# Mutating a minibinder against an XRE family regulator

The target is an XRE family transcriptional regulator from Bacillota, possibly a single domain of it.

Target sequence: MSSVINQDISIGSNLKALRLRNKLSQEAVAARLQVMGFIMSREIISQIELGRHNIRVSVLLALKELYHATFDEIFADLSFRINESDIE

The site spans helices and loops, with hydrophobic residues such as V57, F71 and F75 alongside charged R56 and D72. The binder has 70 residues and meets it mainly through helix 3.

Starting binder: SEEELVESLLEILEKHPEFFSPEFRESAKKMLREIAKELEKNGGELDEEEDEILARLLQLIYMAKKAKAQ

The two are predicted to dock like this:
Amino acid sequence: MSSVINQDISIGSNLKALRLRNKLSQEAVAARLQVMGFIMSREIISQIELGRHNIRVSVLLALKELYHATFDEIFADLSFRINESDIE
Amino acid sequence: SEEELVESLLEILEKHPEFFSPEFRESAKKMLREIAKELEKNGGELDEEEDEILARLLQLIYMAKKAKAQ
């Protein structure tokens, strides 16, 4: 299976904006994810938002719920052409 | 849930055959069905490779949906 998402602008910055829209600190988000059963820390949230840490789909879905966000908002402003070879 | 996500992605692929080549669409459907079986079998946990595949398909399918809506 070929590489994961390759992008000039990571979804991390979109997740940061959504967190701030909900007036949540990184610590608050980490704590809420821990209550949901995730192994999580403020440092991991920070690294995800900087695009330095991959994000599991389960965590992404939890953040989507927590931030009351749509996938369109999460993937906003990502610029690239759809190319089926990018999956290979 | 990841199971609900997989079903939603399969539905998008069925409703929009124009998004991708037929070869890719069938391959993506096969991968999503295999992921659905693993989710049911393992109590909703995916290994790292399966998680990566689902994440990539999610992004590609939603980017195609966004591109076609504009």
């Amino acid at each position: 299976m070929s590489s994961v998402i390759n992008q000039d602008i990571s979804i991390g910055s979109n997740l940061k904006a959504l967190r701030l829209r909900n007036k949540l600190s990184q610590e608050a988000v980490a704590a809420r994810l821990q209550v949901m059963g995730f192994i999580m820390s403020r440092e991991i949230i920070s690294q995800i938002e900087l695009g330095r840490h991959n994000i599991r789909v389960s965590v992404l879905l939890a953040l989507k719920e927590l931030y009351h966000a749509t996938f369109d908002e999460i993937f906003a402003d990502l610029s690239f052409r759809i190319n089926e070879s990018d999956i290979e | 849930s990841e199971e609900e996500l997989v079903e939603s992605l399969l539905e998008i692929l069925e409703k929009h055959p124009e998004f991708f080549s037929p070869e890719f669409r069938e391959s993506a459907k096969k991968m999503l069905r295999e992921i659905a079986k693993e989710l049911e079998k393992n109590g909703g946990e995916l290994d790292e490779e399966e998680d990566e595949i689902l994440a990539r398909l999610l992004q590609l399918i939603y980017m195609a949906k966004k591109a076609k809506a504009q």

All structures and outcomes here are computed, and none has been checked by experiment. Each mutant is made from, and compared with, the incumbent: the best design so far. Mutations always refer to the binder.

## Y62M

Binder Y62, in helix 3, rests against target F71 and F75. Is Y62M predicted to make a better binder?

Result: No, it is predicted worse and is dropped. The mutant cannot be placed reliably, so losing a useful aromatic ring is only a plausible explanation.

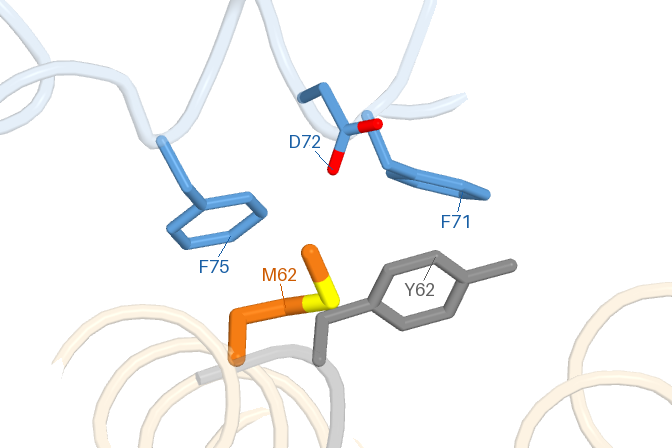
Y62M, with the old side chain gray, the new one orange, and target F71, D72 and F75 blue. Only one of the repeated predictions is pictured each time, with dashes for its possible hydrogen bonds; the description keeps to bonds found in a majority of the models.

## L46P

Binder loop residue L46 hydrogen-bonds through its backbone to target R56. Does L46P gain or lose affinity?

Result: It loses predicted affinity, and leucine stays. No dependable pose emerges, but proline may distort the backbone that makes this bond.

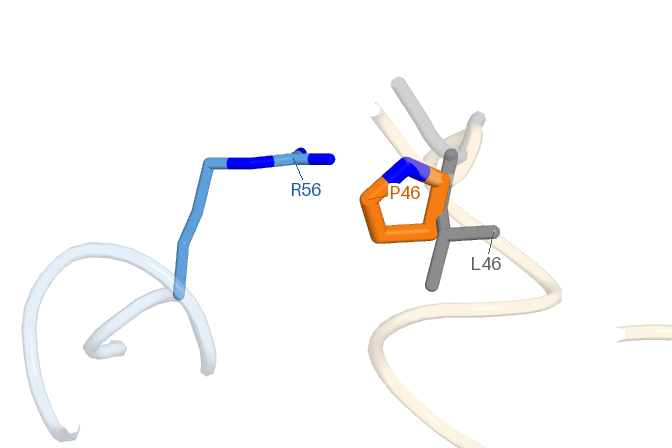
L46P laid onto the earlier design's pose, beside target R56.

## F20G

Binder F20, in a loop, lies against target I82 and E84. Would F20G hurt the binder's grip?

Result: Yes, predicted binding weakens, so the incumbent stands. The binding geometry is uncertain; glycine may cost packing and loosen the loop.

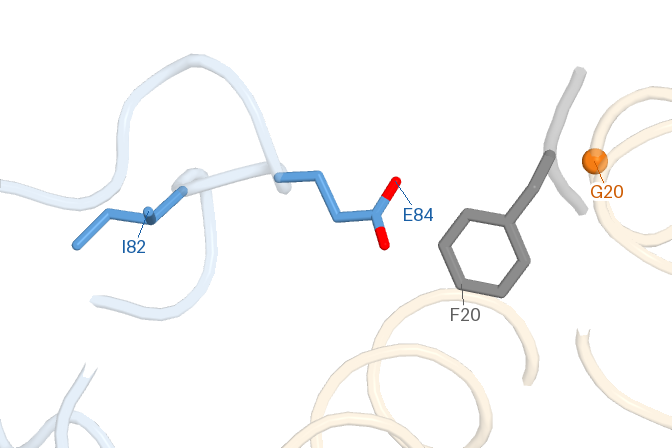
F20G with target I82 and E84.

## F20K

F20K puts lysine in place of the same ring beside target I82 and E84. Should it go into affinity maturation?

Result: No; it is predicted to undermine binding severely, again without a reliable pose. Both replacements may lose hydrophobic packing, with lysine adding the cost of a charge near target I82.

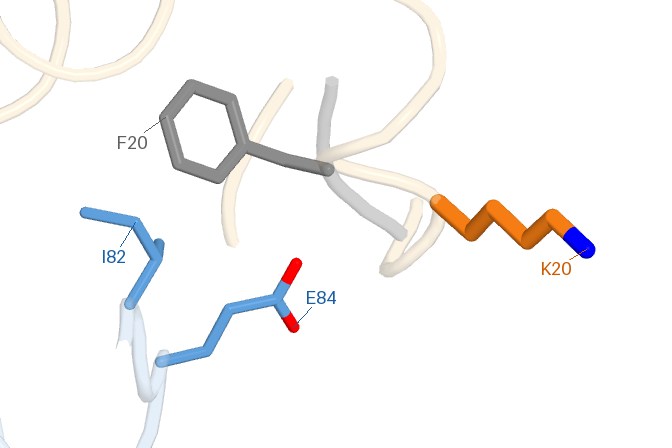
F20K laid onto the earlier design's pose, with target I82 and E84.

## Q59A

Binder Q59, in helix 3, contacts target F75 and F80. With Q59A, does the binder hold on any differently?

Result: Yes, it is predicted to hold better and becomes the incumbent. Alanine only grazes target F75, and binder Y62 loses its contact with that ring. The contacts do not explain the gain, though a polar amide may be costly to bury here.

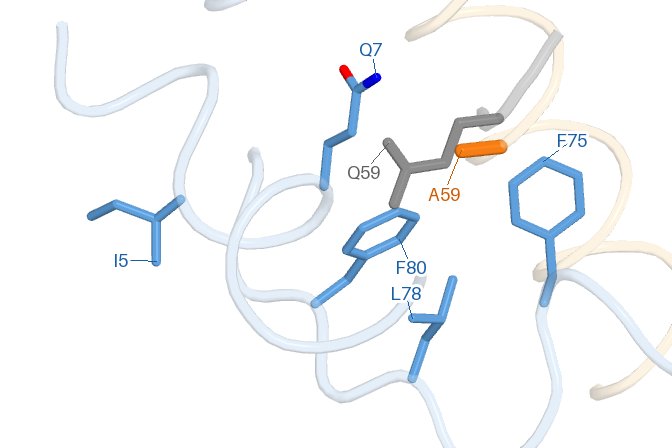
Q59A among target I5, Q7, F75, L78 and F80.

## K66Q

Binder K66, late in helix 3, brushes target F75, A76 and D77. How does K66Q look for binding?

Result: Promising: predicted binding improves, and the mutation is kept. Glutamine hydrogen-bonds to the backbone of target F75 and D77, which probably helps. The pose also shifts: binder Y62 meets target D72 and F75, and binder K65 forms a salt bridge with D72. Binder F20, S21 and F24 each lose a contact with target E84.

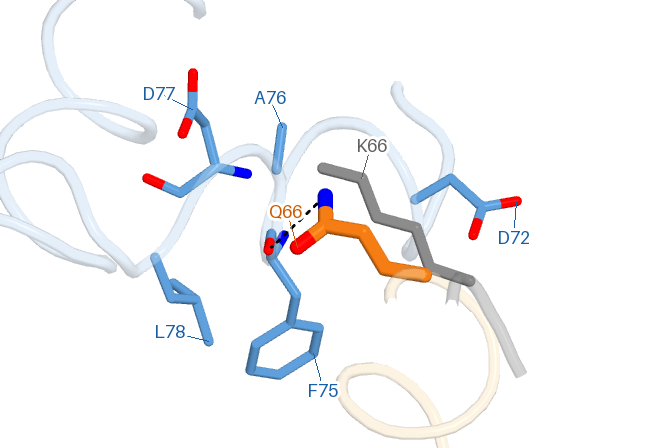
K66Q near target D72, F75, A76 and D77.

## D47G and K68A

Binder loop residue D47 skims target R56, while K68 in helix 3 has no lasting target contact. Is the D47G, K68A mutant predicted to be the better binder?

Result: Yes, it is predicted better, and both mutations carry forward. Neither position gains contacts. Binder E2 picks up target L61, and binder Q66 loses its bond to the target D77 backbone. Loop flexibility or helix stability might contribute, but neither mutation can be credited alone.

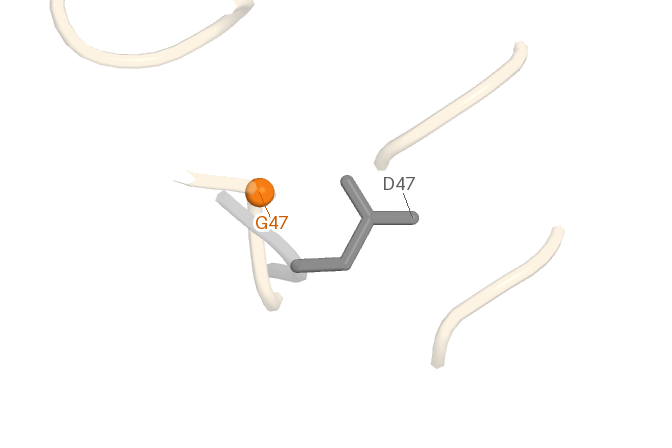
D47G, with no target residue close enough to draw.

## Q66K

In the incumbent, binder Q66 hydrogen-bonds to the backbone of target D72. Does the reversion Q66K gain or lose affinity?

Result: It loses predicted affinity, so glutamine stays. Lysine makes only glancing contact with target D72 and A76, while binder E2 leaves target L61 and binder Y62 leaves target D72. The amide's hydrogen bonding seems more useful here than a positive charge.

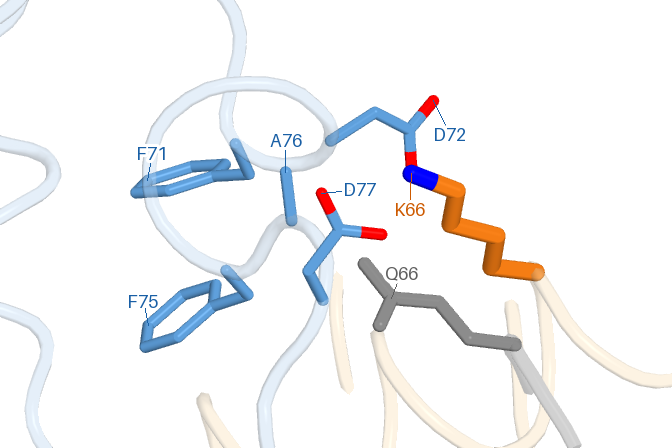
Q66K beside target D72, F75 and A76.

## L5V and D51L

Binder L5, in helix 1, touches target F71. Binder D51, in helix 3, sits against target R56 and V57, forming a salt bridge to the first and a hydrogen bond to the second's backbone. Would L5V with D51L hurt the grip?

Result: Yes, predicted binding weakens sharply, and both are discarded. There is no trustworthy pose. Leucine cannot make aspartate's polar bonds and valine shortens the reach of position 5, so either could be responsible.

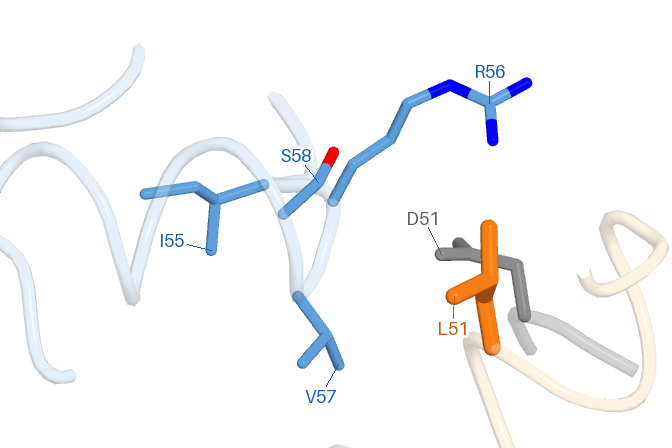
D51L with target I55, R56, V57 and S58.

## A55F

Binder A55, in helix 3, hardly reaches target V57. Should A55F go into affinity maturation?

Result: Yes; it is predicted to boost binding and joins the incumbent. The ring nestles among target I9, I11, I55, L60 and F75, although binder E2 loses target L61. Phenylalanine probably fills a hydrophobic pocket that alanine leaves empty.

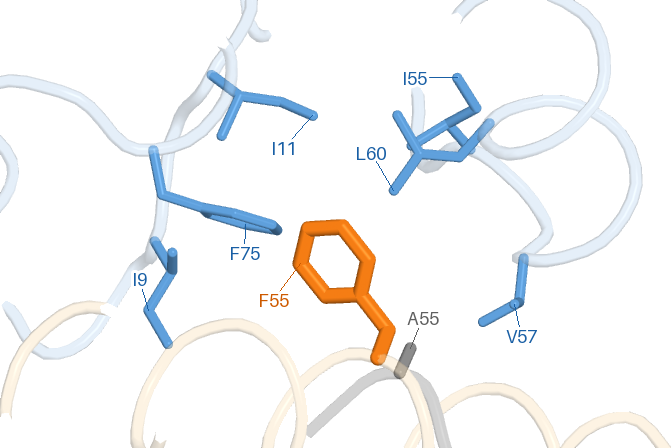
A55F among target I9, I11, I55, V57, L60 and F75.

## A59Q and Q66K

Binder A59 now contacts target I9 and F75, and binder Q66 hydrogen-bonds to the backbone and side chain of target D72. With A59Q and Q66K, does the binder hold on any differently?

Result: Yes, its predicted hold loosens, and neither reversion is kept. Glutamine retains target F75 but not I9, and lysine merely brushes target A76 and D77. Binder F55 trades target F75 for V57, and binder Y62 loses target D72. This agrees with the earlier single mutants, though each mutation's share is unknown.

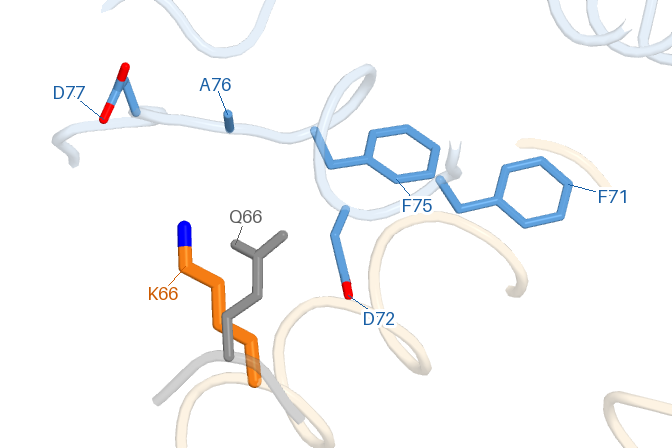
Q66K with target D72, A76 and D77.

## Y62F

Binder Y62 lies across target F71, D72 and F75. How does Y62F look for binding?

Result: Unremarkable, with predicted binding about unchanged, so tyrosine stays. Phenylalanine keeps the same partners. Taken with Y62M, this suggests that the ring matters and the hydroxyl is dispensable.

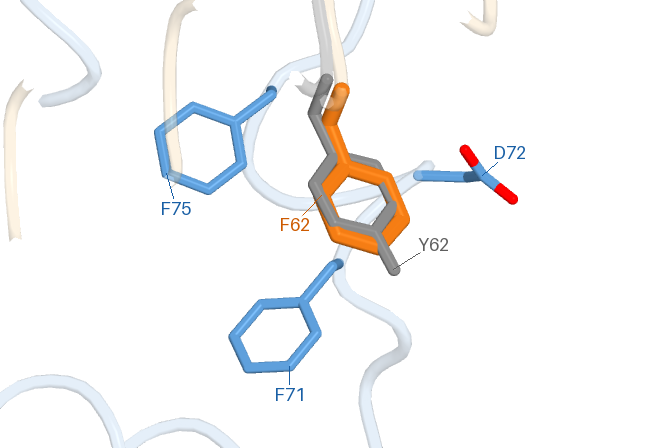
Y62F against target F71, D72 and F75.

## E2V and A59D

Binder E2, in helix 1, touches target S58, and binder A59 meets target I9 and F75. Is the E2V, A59D mutant predicted to be the better binder?

Result: No, it is predicted far worse and is dropped. Valine contacts target L61, and aspartate meets target Q7 and F75. Binder F55 exchanges target F75 for V57, while binder Q66 gains F75. Burying a charge at position 59 is a likely cost, but E2V may contribute.

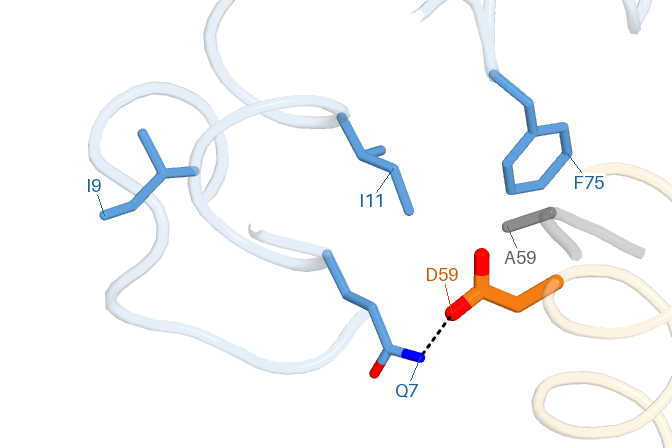
A59D near target Q7, I9, I11 and F75.

## L58F

Binder L58, in helix 3, presses against target F71 and F75. Does L58F gain or lose affinity?

Result: It loses a great deal of predicted affinity, and leucine stays. The ring keeps both partners and adds target L60, while binder F55 gains target V57 and binder Y62 loses target D72. The extra bulk may crowd an already filled interface.

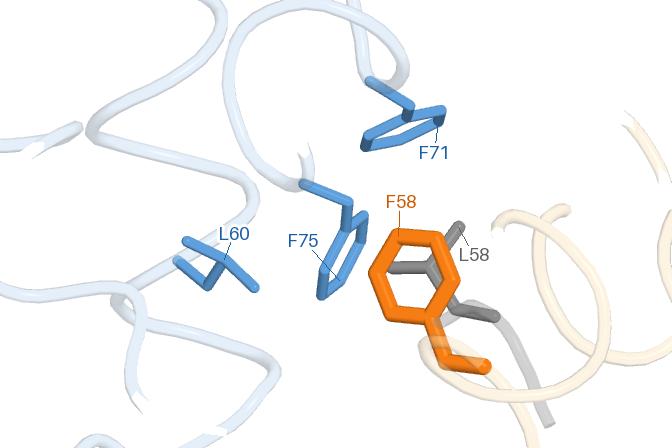
L58F with target L60, F71 and F75.

## Y62P and Q66R

Binder Y62 covers target F71, D72 and F75, and binder Q66 hydrogen-bonds to D72. Would Y62P with Q66R hurt the grip?

Result: Yes, predicted binding is much weaker, and the incumbent stands. Proline retains only target F75, arginine just skims target D72 and S79, and binder F55 swaps target F75 for V57. Lost aromatic packing, a disturbed helix and missing hydrogen bonds could all contribute.

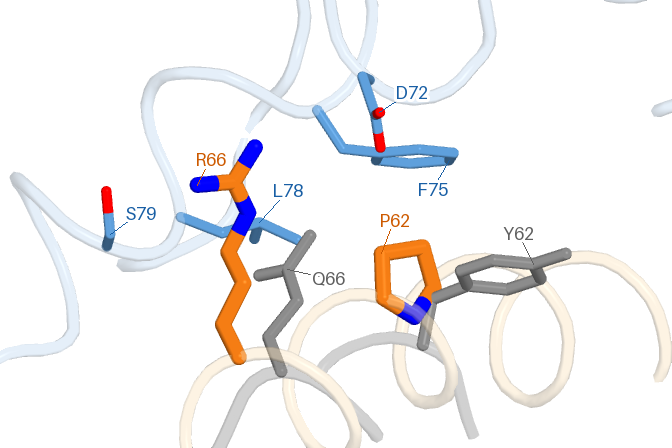
Y62P and Q66R, with the old binder laid onto the new pose, near target D72, F75, L78 and S79.

## E23D

Binder E23, in helix 2, makes no consistent target contact. With E23D, does the binder hold on any differently?

Result: Not really; predicted binding is about the same, and glutamate stays. Aspartate has no steady partner either, which probably explains why shortening this side chain matters little.

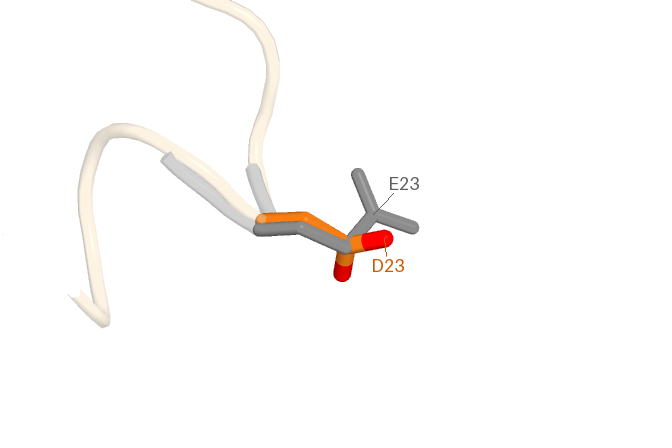
E23D, with no target residue near enough to show.

## The final design

The best design carries D47G, A55F, Q59A, K66Q and K68A. It is predicted to bind far better than the starting design, with a confidently modelled interface.

Final binder: SEEELVESLLEILEKHPEFFSPEFRESAKKMLREIAKELEKNGGELGEEEDEILFRLLALIYMAKQAAAQ

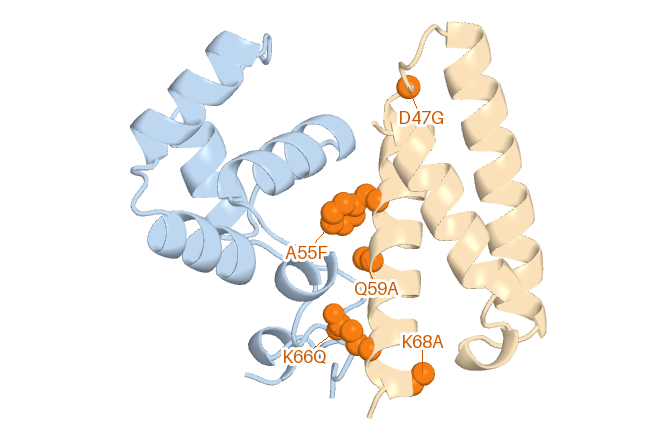
The final complex, with the target pale blue, the binder pale orange and the mutated side chains as orange spheres.

## What does this target want from a binder?

The predictions favor a hydrophobic face on binder helix 3, fitted around target F75: phenylalanine at 55, leucine at 58, a small alanine at 59 and an aromatic ring at 62. Binder L5, L54, L60 and M63 extend this packing.

Polar contacts flank that face. At one end, binder D51 and the L46 backbone engage target R56. At the other, binder K65 and Q66 engage target D72, with glutamine favored over lysine at 66.

The predictions disfavor a bulkier ring at binder position 58, methionine at 62 and proline at 46. Glycine or lysine at 20 also fares poorly in the starting design, although F20 lies outside the final interface. Leucine at 51, aspartate at 59, proline at 62 and arginine at 66 look risky, but each appears only alongside another mutation.